A phenylalanine in a loop, with leucine, isoleucine and proline side chains nearby, gave this target a hydrophobic patch beside an exposed strand edge. The target was the probable leucine-rich repeat receptor-like serine/threonine-protein kinase At3g14840 of rosids, or rather a portion of it, and the binder was an 88-residue miniprotein. Every structure here was computed, and every verdict on binding is a prediction from a modelled interface, not a measurement.

Target sequence: MTALTSLSIATNSFSGPIPKELGNLKELTMLAFGSNNFSGTLPPELGNLVKLKELYMDSCRFSGEIPSTFAKLTNMQLL

Starting binder: SNRELIADPREDKNGDVIIIFRKPDGTPFSDEEDAREIFEALRLLQPILSYPPPDMTEEEFIEYFRRQGFFGVKEPIFRIPKKYRKNQ

Backbone model:
Amino acid sequence: MTALTSLSIATNSFSGPIPKELGNLKELTMLAFGSNNFSGTLPPELGNLVKLKELYMDSCRFSGEIPSTFAKLTNMQLL
Amino acid sequence: SNRELIADPREDKNGDVIIIFRKPDGTPFSDEEDAREIFEALRLLQPILSYPPPDMTEEEFIEYFRRQGFFGVKEPIFRIPKKYRKNQ
Repeated sequence: MTALTSLSIATNSFSGPIPKELGNLKELTMLAFGSNNFSGTLPPELGNLVKLKELYMDSCRFSGEIPSTFAKLTNMQLL
Repeated sequence: SNRELIADPREDKNGDVIIIFRKPDGTPFSDEEDAREIFEALRLLQPILSYPPPDMTEEEFIEYFRRQGFFGVKEPIFRIPKKYRKNQ
């Protein structure tokens, strides 16, 4: 089990889809990947991050709907 | 207690990625379990970072951590050269 609680990769030039493996970082309380060239749909596995309080994903190129699994993110303070 | 980690990867203008790890309480990385936690985080971030190499073992990473002098350091800095990232 990884202890990573805060991850920011925001404001870079990363591209392609968000890896579903980020859903394995179950201790995350903050995840930021905004202001990048990420594209595609958001992986439903991000719904596994049930401790998440902050998610920053603005200014990317995502398409499609927010995954229904995000309903599990009941600790979110920012949407 | 939790072994909490903060990771802050940045891409520089040459395409290299600089990653600073730190603990929220500001304490240094002091033992092999700390290094192991960083290795696990890097493995999970591998799809974004293209690092570590897929065949790197935990023991190899801990030895690297030791050789870099990262034990006792509050903010070890890792540089991932662009050549680990797929380029064409």

At the start, the binder's first strand paired with the target's edge through backbone hydrogen bonds from L5 and A7. Its first helix laid L44, L45, P47 and I48 against the target, while its V17 met that phenylalanine, target F14. Each trial changed the reference, meaning the best design so far. Below, the target's residues are always marked as such, and all others belong to the binder.

What E37→A, S50→A and R85→K did to predicted binding in trial 1 was essentially nothing. Helix residue E37 had hydrogen-bonded to the backbone of target A3, whereas alanine rested against target T2. Neither changed loop position held a steady contact afterward. The hydrogen bond appeared dispensable, and the starting design remained the reference.

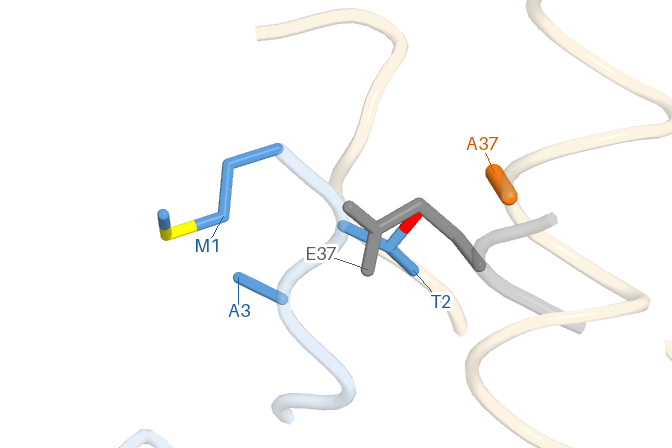
E37→A near target M1, T2 and A3, with the old side chain gray, the new one orange and the target's residues blue. These views use one predicted model apiece and draw its polar contacts as dashes; the description keeps to bonds found in a majority of the models.

Predicted binding with R3→G held in trial 2, leaving the reference in place. Arginine, early in the first strand, had only grazed target A3, and glycine did likewise. The long, charged side chain seemed to contribute little in this design.

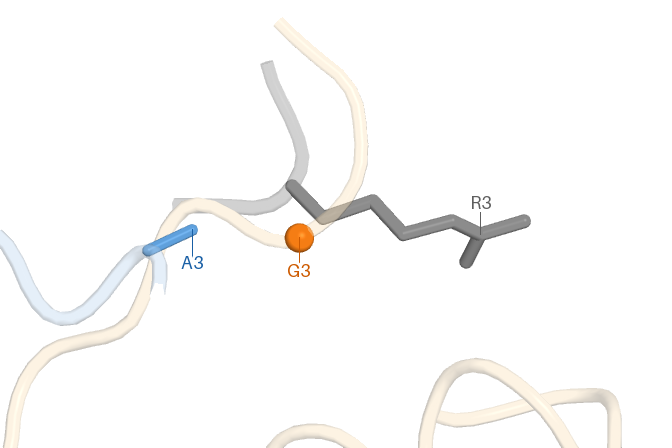
R3→G beside target A3.

In trial 3, E37→Y with L45→Y seemed to diminish modelled affinity, and the pair was dropped. Previously, E37 had bonded to target A3 and L45 had leaned on target L7. The variant could not be placed reliably, so its contacts were unknown. Two aromatic rings may have been too bulky for this helix face.

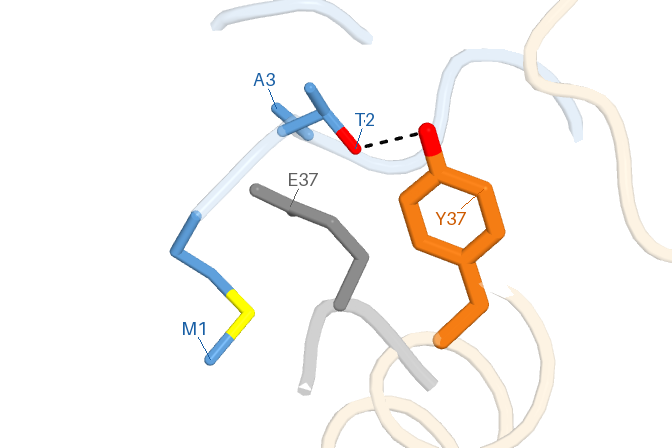
E37→Y near target M1, T2 and A3.

The thing to know about trial 4, R10→K with L44→A, was that it left the predicted interaction about level. Strand position 10 stayed marginal. On the helix, leucine had touched target T2, N24 and L25, while alanine met target L22 and L25. The binder shifted, bringing L45 onto target I9 but breaking the backbone bonds from L5 to target A3 and T5. Gains and losses may have cancelled, and neither change was kept.

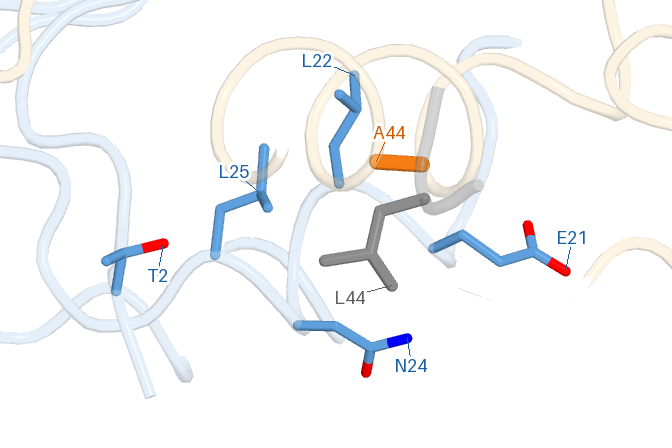
L44→A among target T2, E21, L22, N24 and L25.

Trial 5 made E37→L alone, which did next to nothing to predicted binding and was not retained. Leucine could not supply glutamate's hydrogen bond and merely brushed target A3. This supported the inference that the bond was optional.

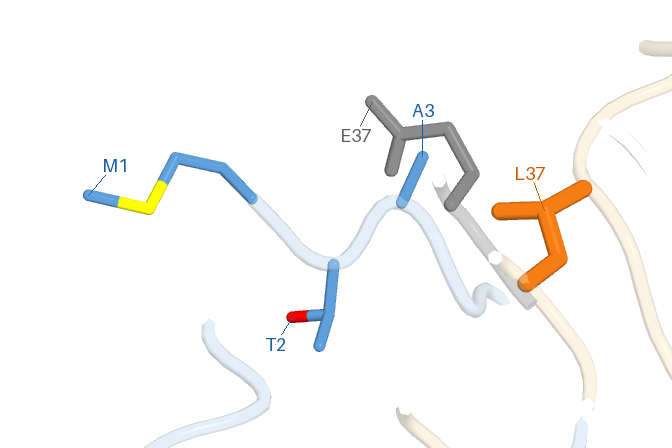
E37→L near target M1, T2 and A3.

With R3→A, V17→I and I48→S in trial 6, predicted binding worsened, so the reference stood. No trustworthy placement emerged. I48 had nestled among target I9, F14, P19 and L22, where a small, polar serine would be a poor substitute. That made it the leading suspect, though V17, on the second strand, had also touched target F14.

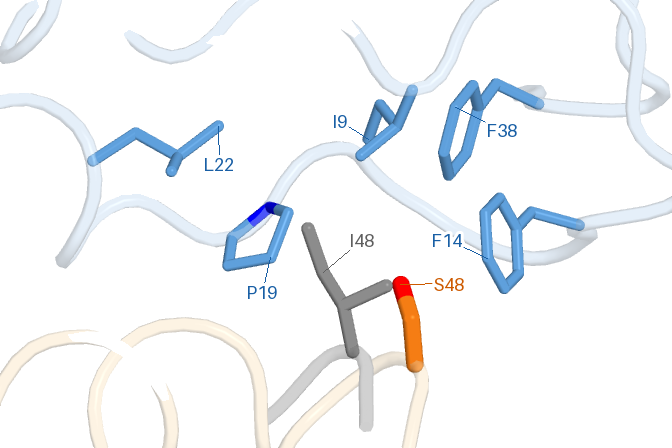
I48→S among target I9, F14, P19, L22 and F38.

Trial 7 combined V17→F, I48→Y and R85→Y, which appeared to lower computed affinity and were discarded. All three original residues had been at or near target F14. Surrounding it with rings may have crowded the patch, but the binder's position was too uncertain to show this or to single out one change.

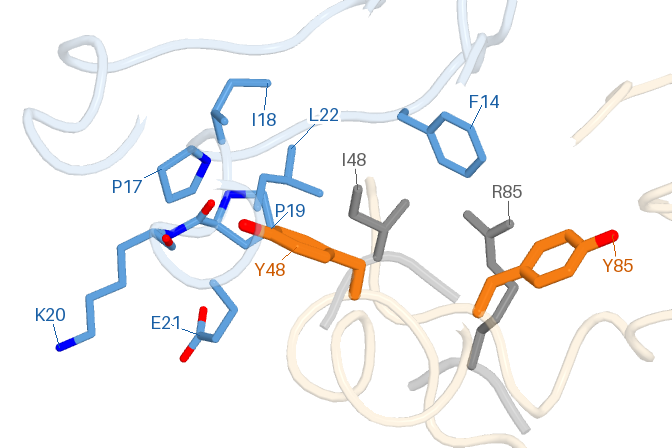
I48→Y and R85→Y laid onto the earlier design's pose, near target F14, P19 and L22.

E4→P, in trial 8, left the predicted interaction much as it was, and glutamate stayed. It had lain against target T5, whereas proline only skimmed target A3 and T5. Proline often disrupts strands, so its tolerance suggested that little depended on this position's side chain or backbone NH.

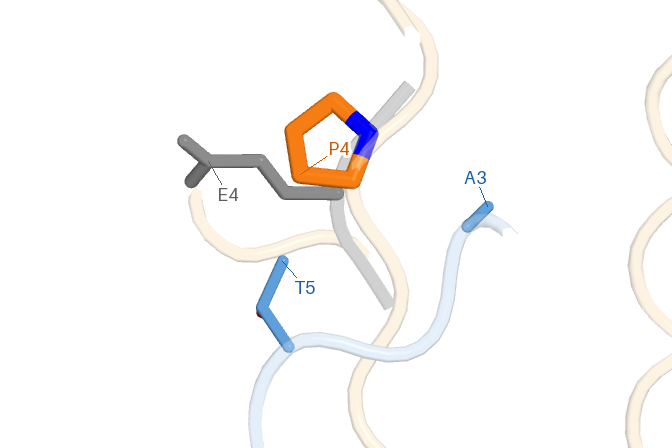
E4→P beside target A3 and T5.

What P9→A with L44→A did to predicted binding in trial 9 was improve it greatly, and this variant became the reference. Proline, in the first strand, had pressed against target L7 and I9, but it had no backbone NH to donate. Alanine did, and it formed a backbone hydrogen bond with target S8 while preserving the bond to target N12. On the helix, A44 retained contact with target L25.

Since L44→A had brought no gain in trial 4, the extended strand pairing was the likelier explanation. P9→A was never tried alone, however, and the two changes may have cooperated.

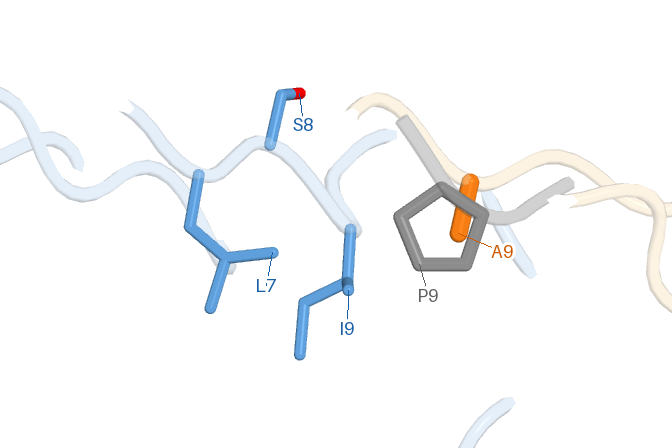
P9→A beside target L7, S8 and I9.

Modelled binding with D8→Q and P47→V held steady in trial 10, and neither was adopted. Strand position 8 hardly reached target S8 in either form. On the helix, valine preserved proline's contact with target P19 but lost target E21, suggesting that another compact nonpolar residue could serve there.

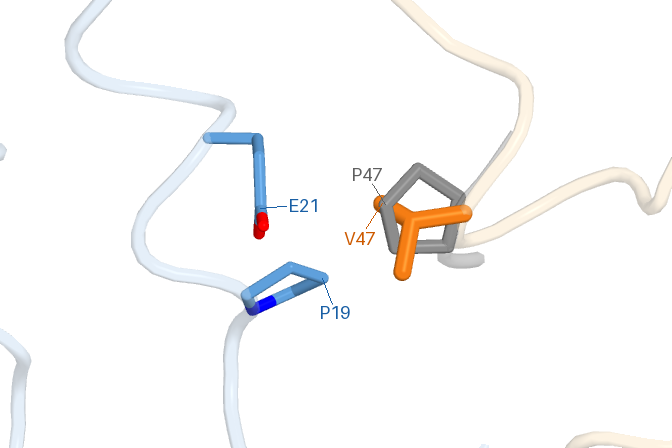
P47→V near target P19 and E21.

In trial 11, A7→V, A41→E and R85→E seemed to cut predicted affinity sharply, and all were rejected. Valine maintained the strand pairing and added contact with target L4 and L7. E41 reached target T2 and L4, which alanine had scarcely touched, and bonded to the backbone of target A3. E85 lost arginine's faint contact with target F14, and A44 left target L25.

The added contacts evidently did not ensure a better fit. Burying a charge beside a leucine, or wedging the helix away with larger side chains, could have been costly.

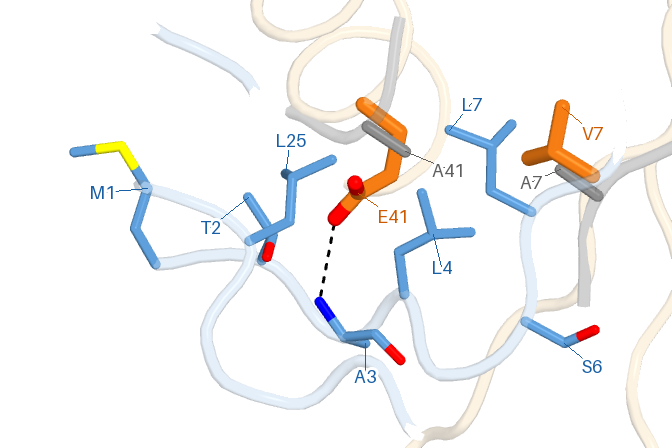
A7→V and A41→E near target T2, A3, L4, L7 and L25.

The point about L5→R, in trial 12, was that it weakened the predicted interaction, so it was set aside. Leucine had touched target A3 and L4. Arginine still met target L4, but its backbone paired with target T5 and S6 instead of A3 and T5. A charged group probably suited this nonpolar spot poorly.

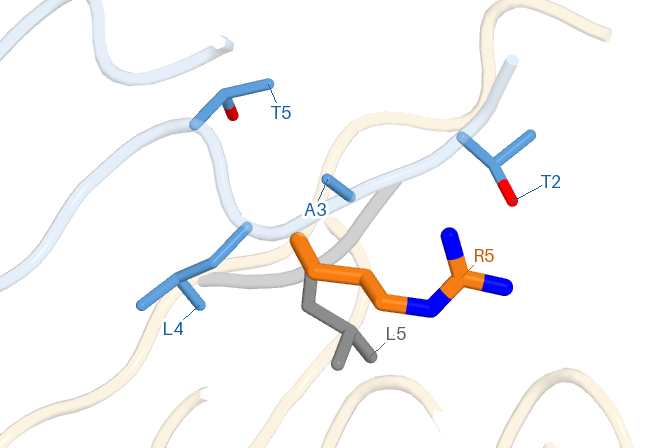
L5→R beside target T2, A3, L4 and T5.

Trial 13 introduced E40→M and A44→R on the helix, which reduced predicted binding and went no further. Methionine loosened glutamate's contact with target T2. Arginine stayed against target L25 and gained a hydrogen bond to the backbone of target N24. That bond may not have repaid the cost of its bulk and charge, although either change could have been responsible.

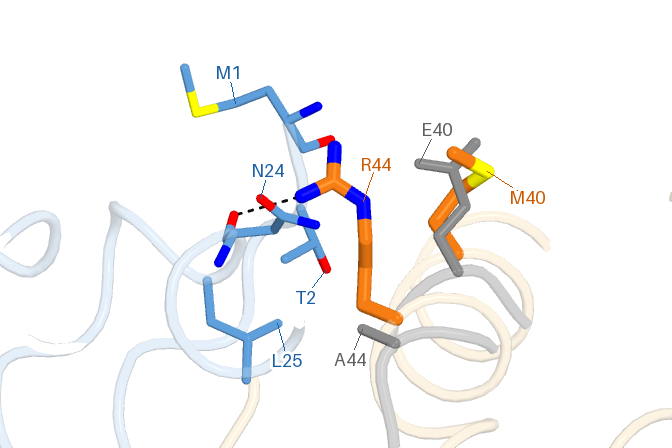
A44→R and E40→M near target M1, T2, N24 and L25.

Predicted binding with L5→M improved in trial 14, making this the new reference. Like leucine, methionine touched target A3 and L4 and paired with the backbone of target A3 and T5. Around it, E4 gained a hydrogen bond to target T5, E37 reached target T2 and A44 met target E21, while P47 and I48 gave up some contact. An unbranched, flexible, uncharged side chain perhaps let the strand and helix settle more comfortably.

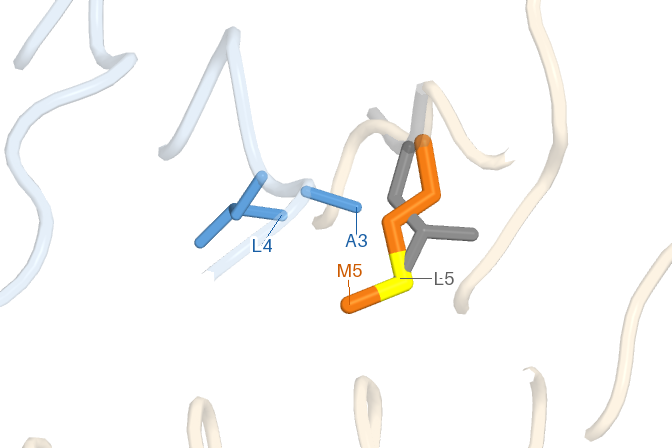
L5→M beside target A3 and L4.

In trial 15, M5→L, R10→K and E40→N seemed to lessen computed affinity and were not carried forward. K10 remained peripheral, and N40 had only a fleeting touch on target M1 and T2. With leucine back, the contacts that E4, E37 and A44 had just gained disappeared, pointing toward position 5.

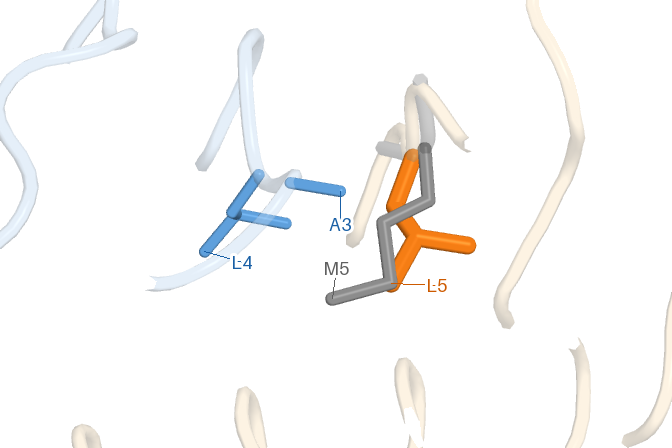
M5→L next to target A3 and L4.

Trial 16 paired M5→L with R10→K, which also weakened the predicted interaction and left the reference standing. The same neighboring contacts vanished, and K10 only skirted target A10, T11 and N12. E40→N was therefore not needed for a decline, and the loss of methionine looked like the common cause.

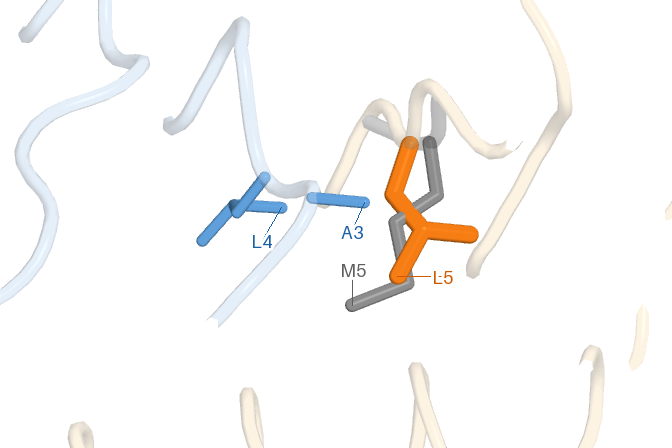
M5→L alongside target A3 and L4.

The effect of R10→K, F29→I and E40→N in trial 17 was to improve predicted binding, and all three entered the reference. Lysine hydrogen-bonded to the backbone of target A10, where arginine had only brushed target N12. Loop position 29 had no steady target contact before or after, and N40 traded target T2 for a slight touch on target L25. Elsewhere, R3 paired with the backbone of target A3, M5 moved from target A3 to T2, and E33 met target M1.

R10→K and E40→N had both appeared in the weaker variant of trial 15, so their value may have depended on M5, or F29→I may have acted indirectly. No variant separated these possibilities.

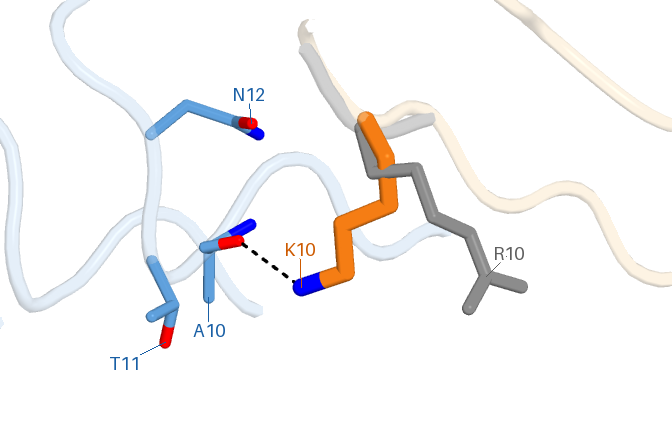
R10→K near target A10, T11 and N12.

With K10→Y and R85→S in trial 18, modelled binding worsened, and both were declined. Tyrosine lost lysine's bond to target A10. Serine made no lasting contact, and nearby Q88 let go of target F14 and S15. Either loss could have explained the drop.

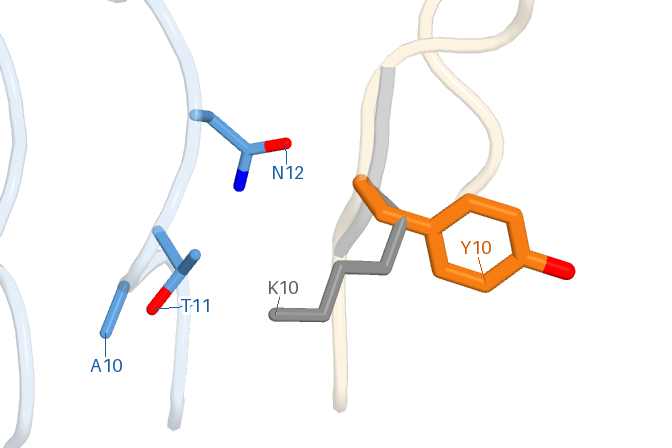
K10→Y near target A10, T11 and N12.

E33→D, in trial 19, seemed to leave predicted affinity intact and was not taken up. The shorter side chain lost target M1 and only grazed target T2, suggesting that this helix contact mattered little.

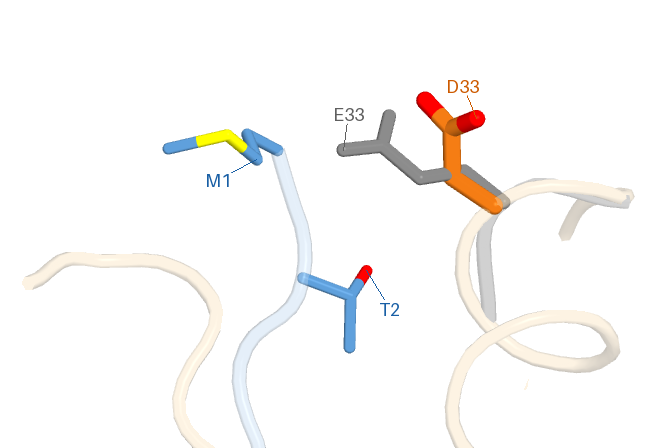
E33→D near target M1 and T2.

The best design overall came from trial 17 and carried L5→M, P9→A, R10→K, F29→I, E40→N and L44→A. Its interface was modelled with confidence, and it was predicted to bind far better than the starting design.

Final binder: SNREMIADAKEDKNGDVIIIFRKPDGTPISDEEDAREIFNALRALQPILSYPPPDMTEEEFIEYFRRQGFFGVKEPIFRIPKKYRKNQ

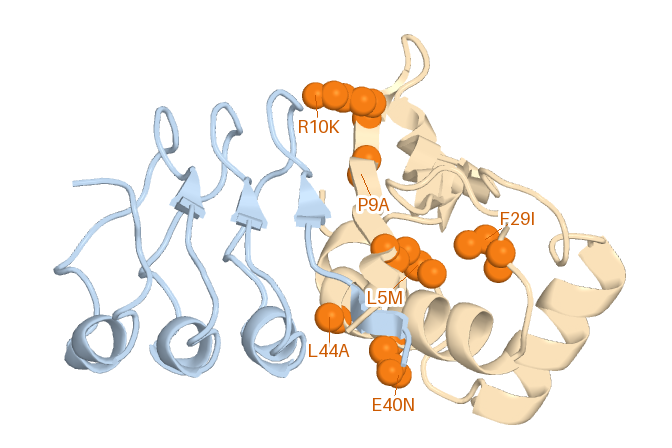
The whole final complex, with the target pale blue, the binder pale orange and the side chains that differ from the start as orange spheres.

For this target, the predictions favored a strand that paired along target A3 to S8, using the backbones of binder positions 3, 5, 7 and 9. The best designs had a flexible, nonpolar methionine at 5, alanine at 7, and a residue with a free backbone NH at 9. Lysine at 10 and glutamate at 11 extended the interface into the target's loop from A10 to F14.

On the helix, they favored small residues at 41 and 44, with aliphatic side chains at 45 and 48 covering target L7, I9, F14, P19 and L22, helped by V17. Positions 4, 33, 37 and 47 tolerated some variety. The predictions argued against arginine at 5 and, less firmly because the changes came in groups, against proline at 9, long charged residues at 41 or 44, serine at 48, and aromatic rings crowded into the hydrophobic patch.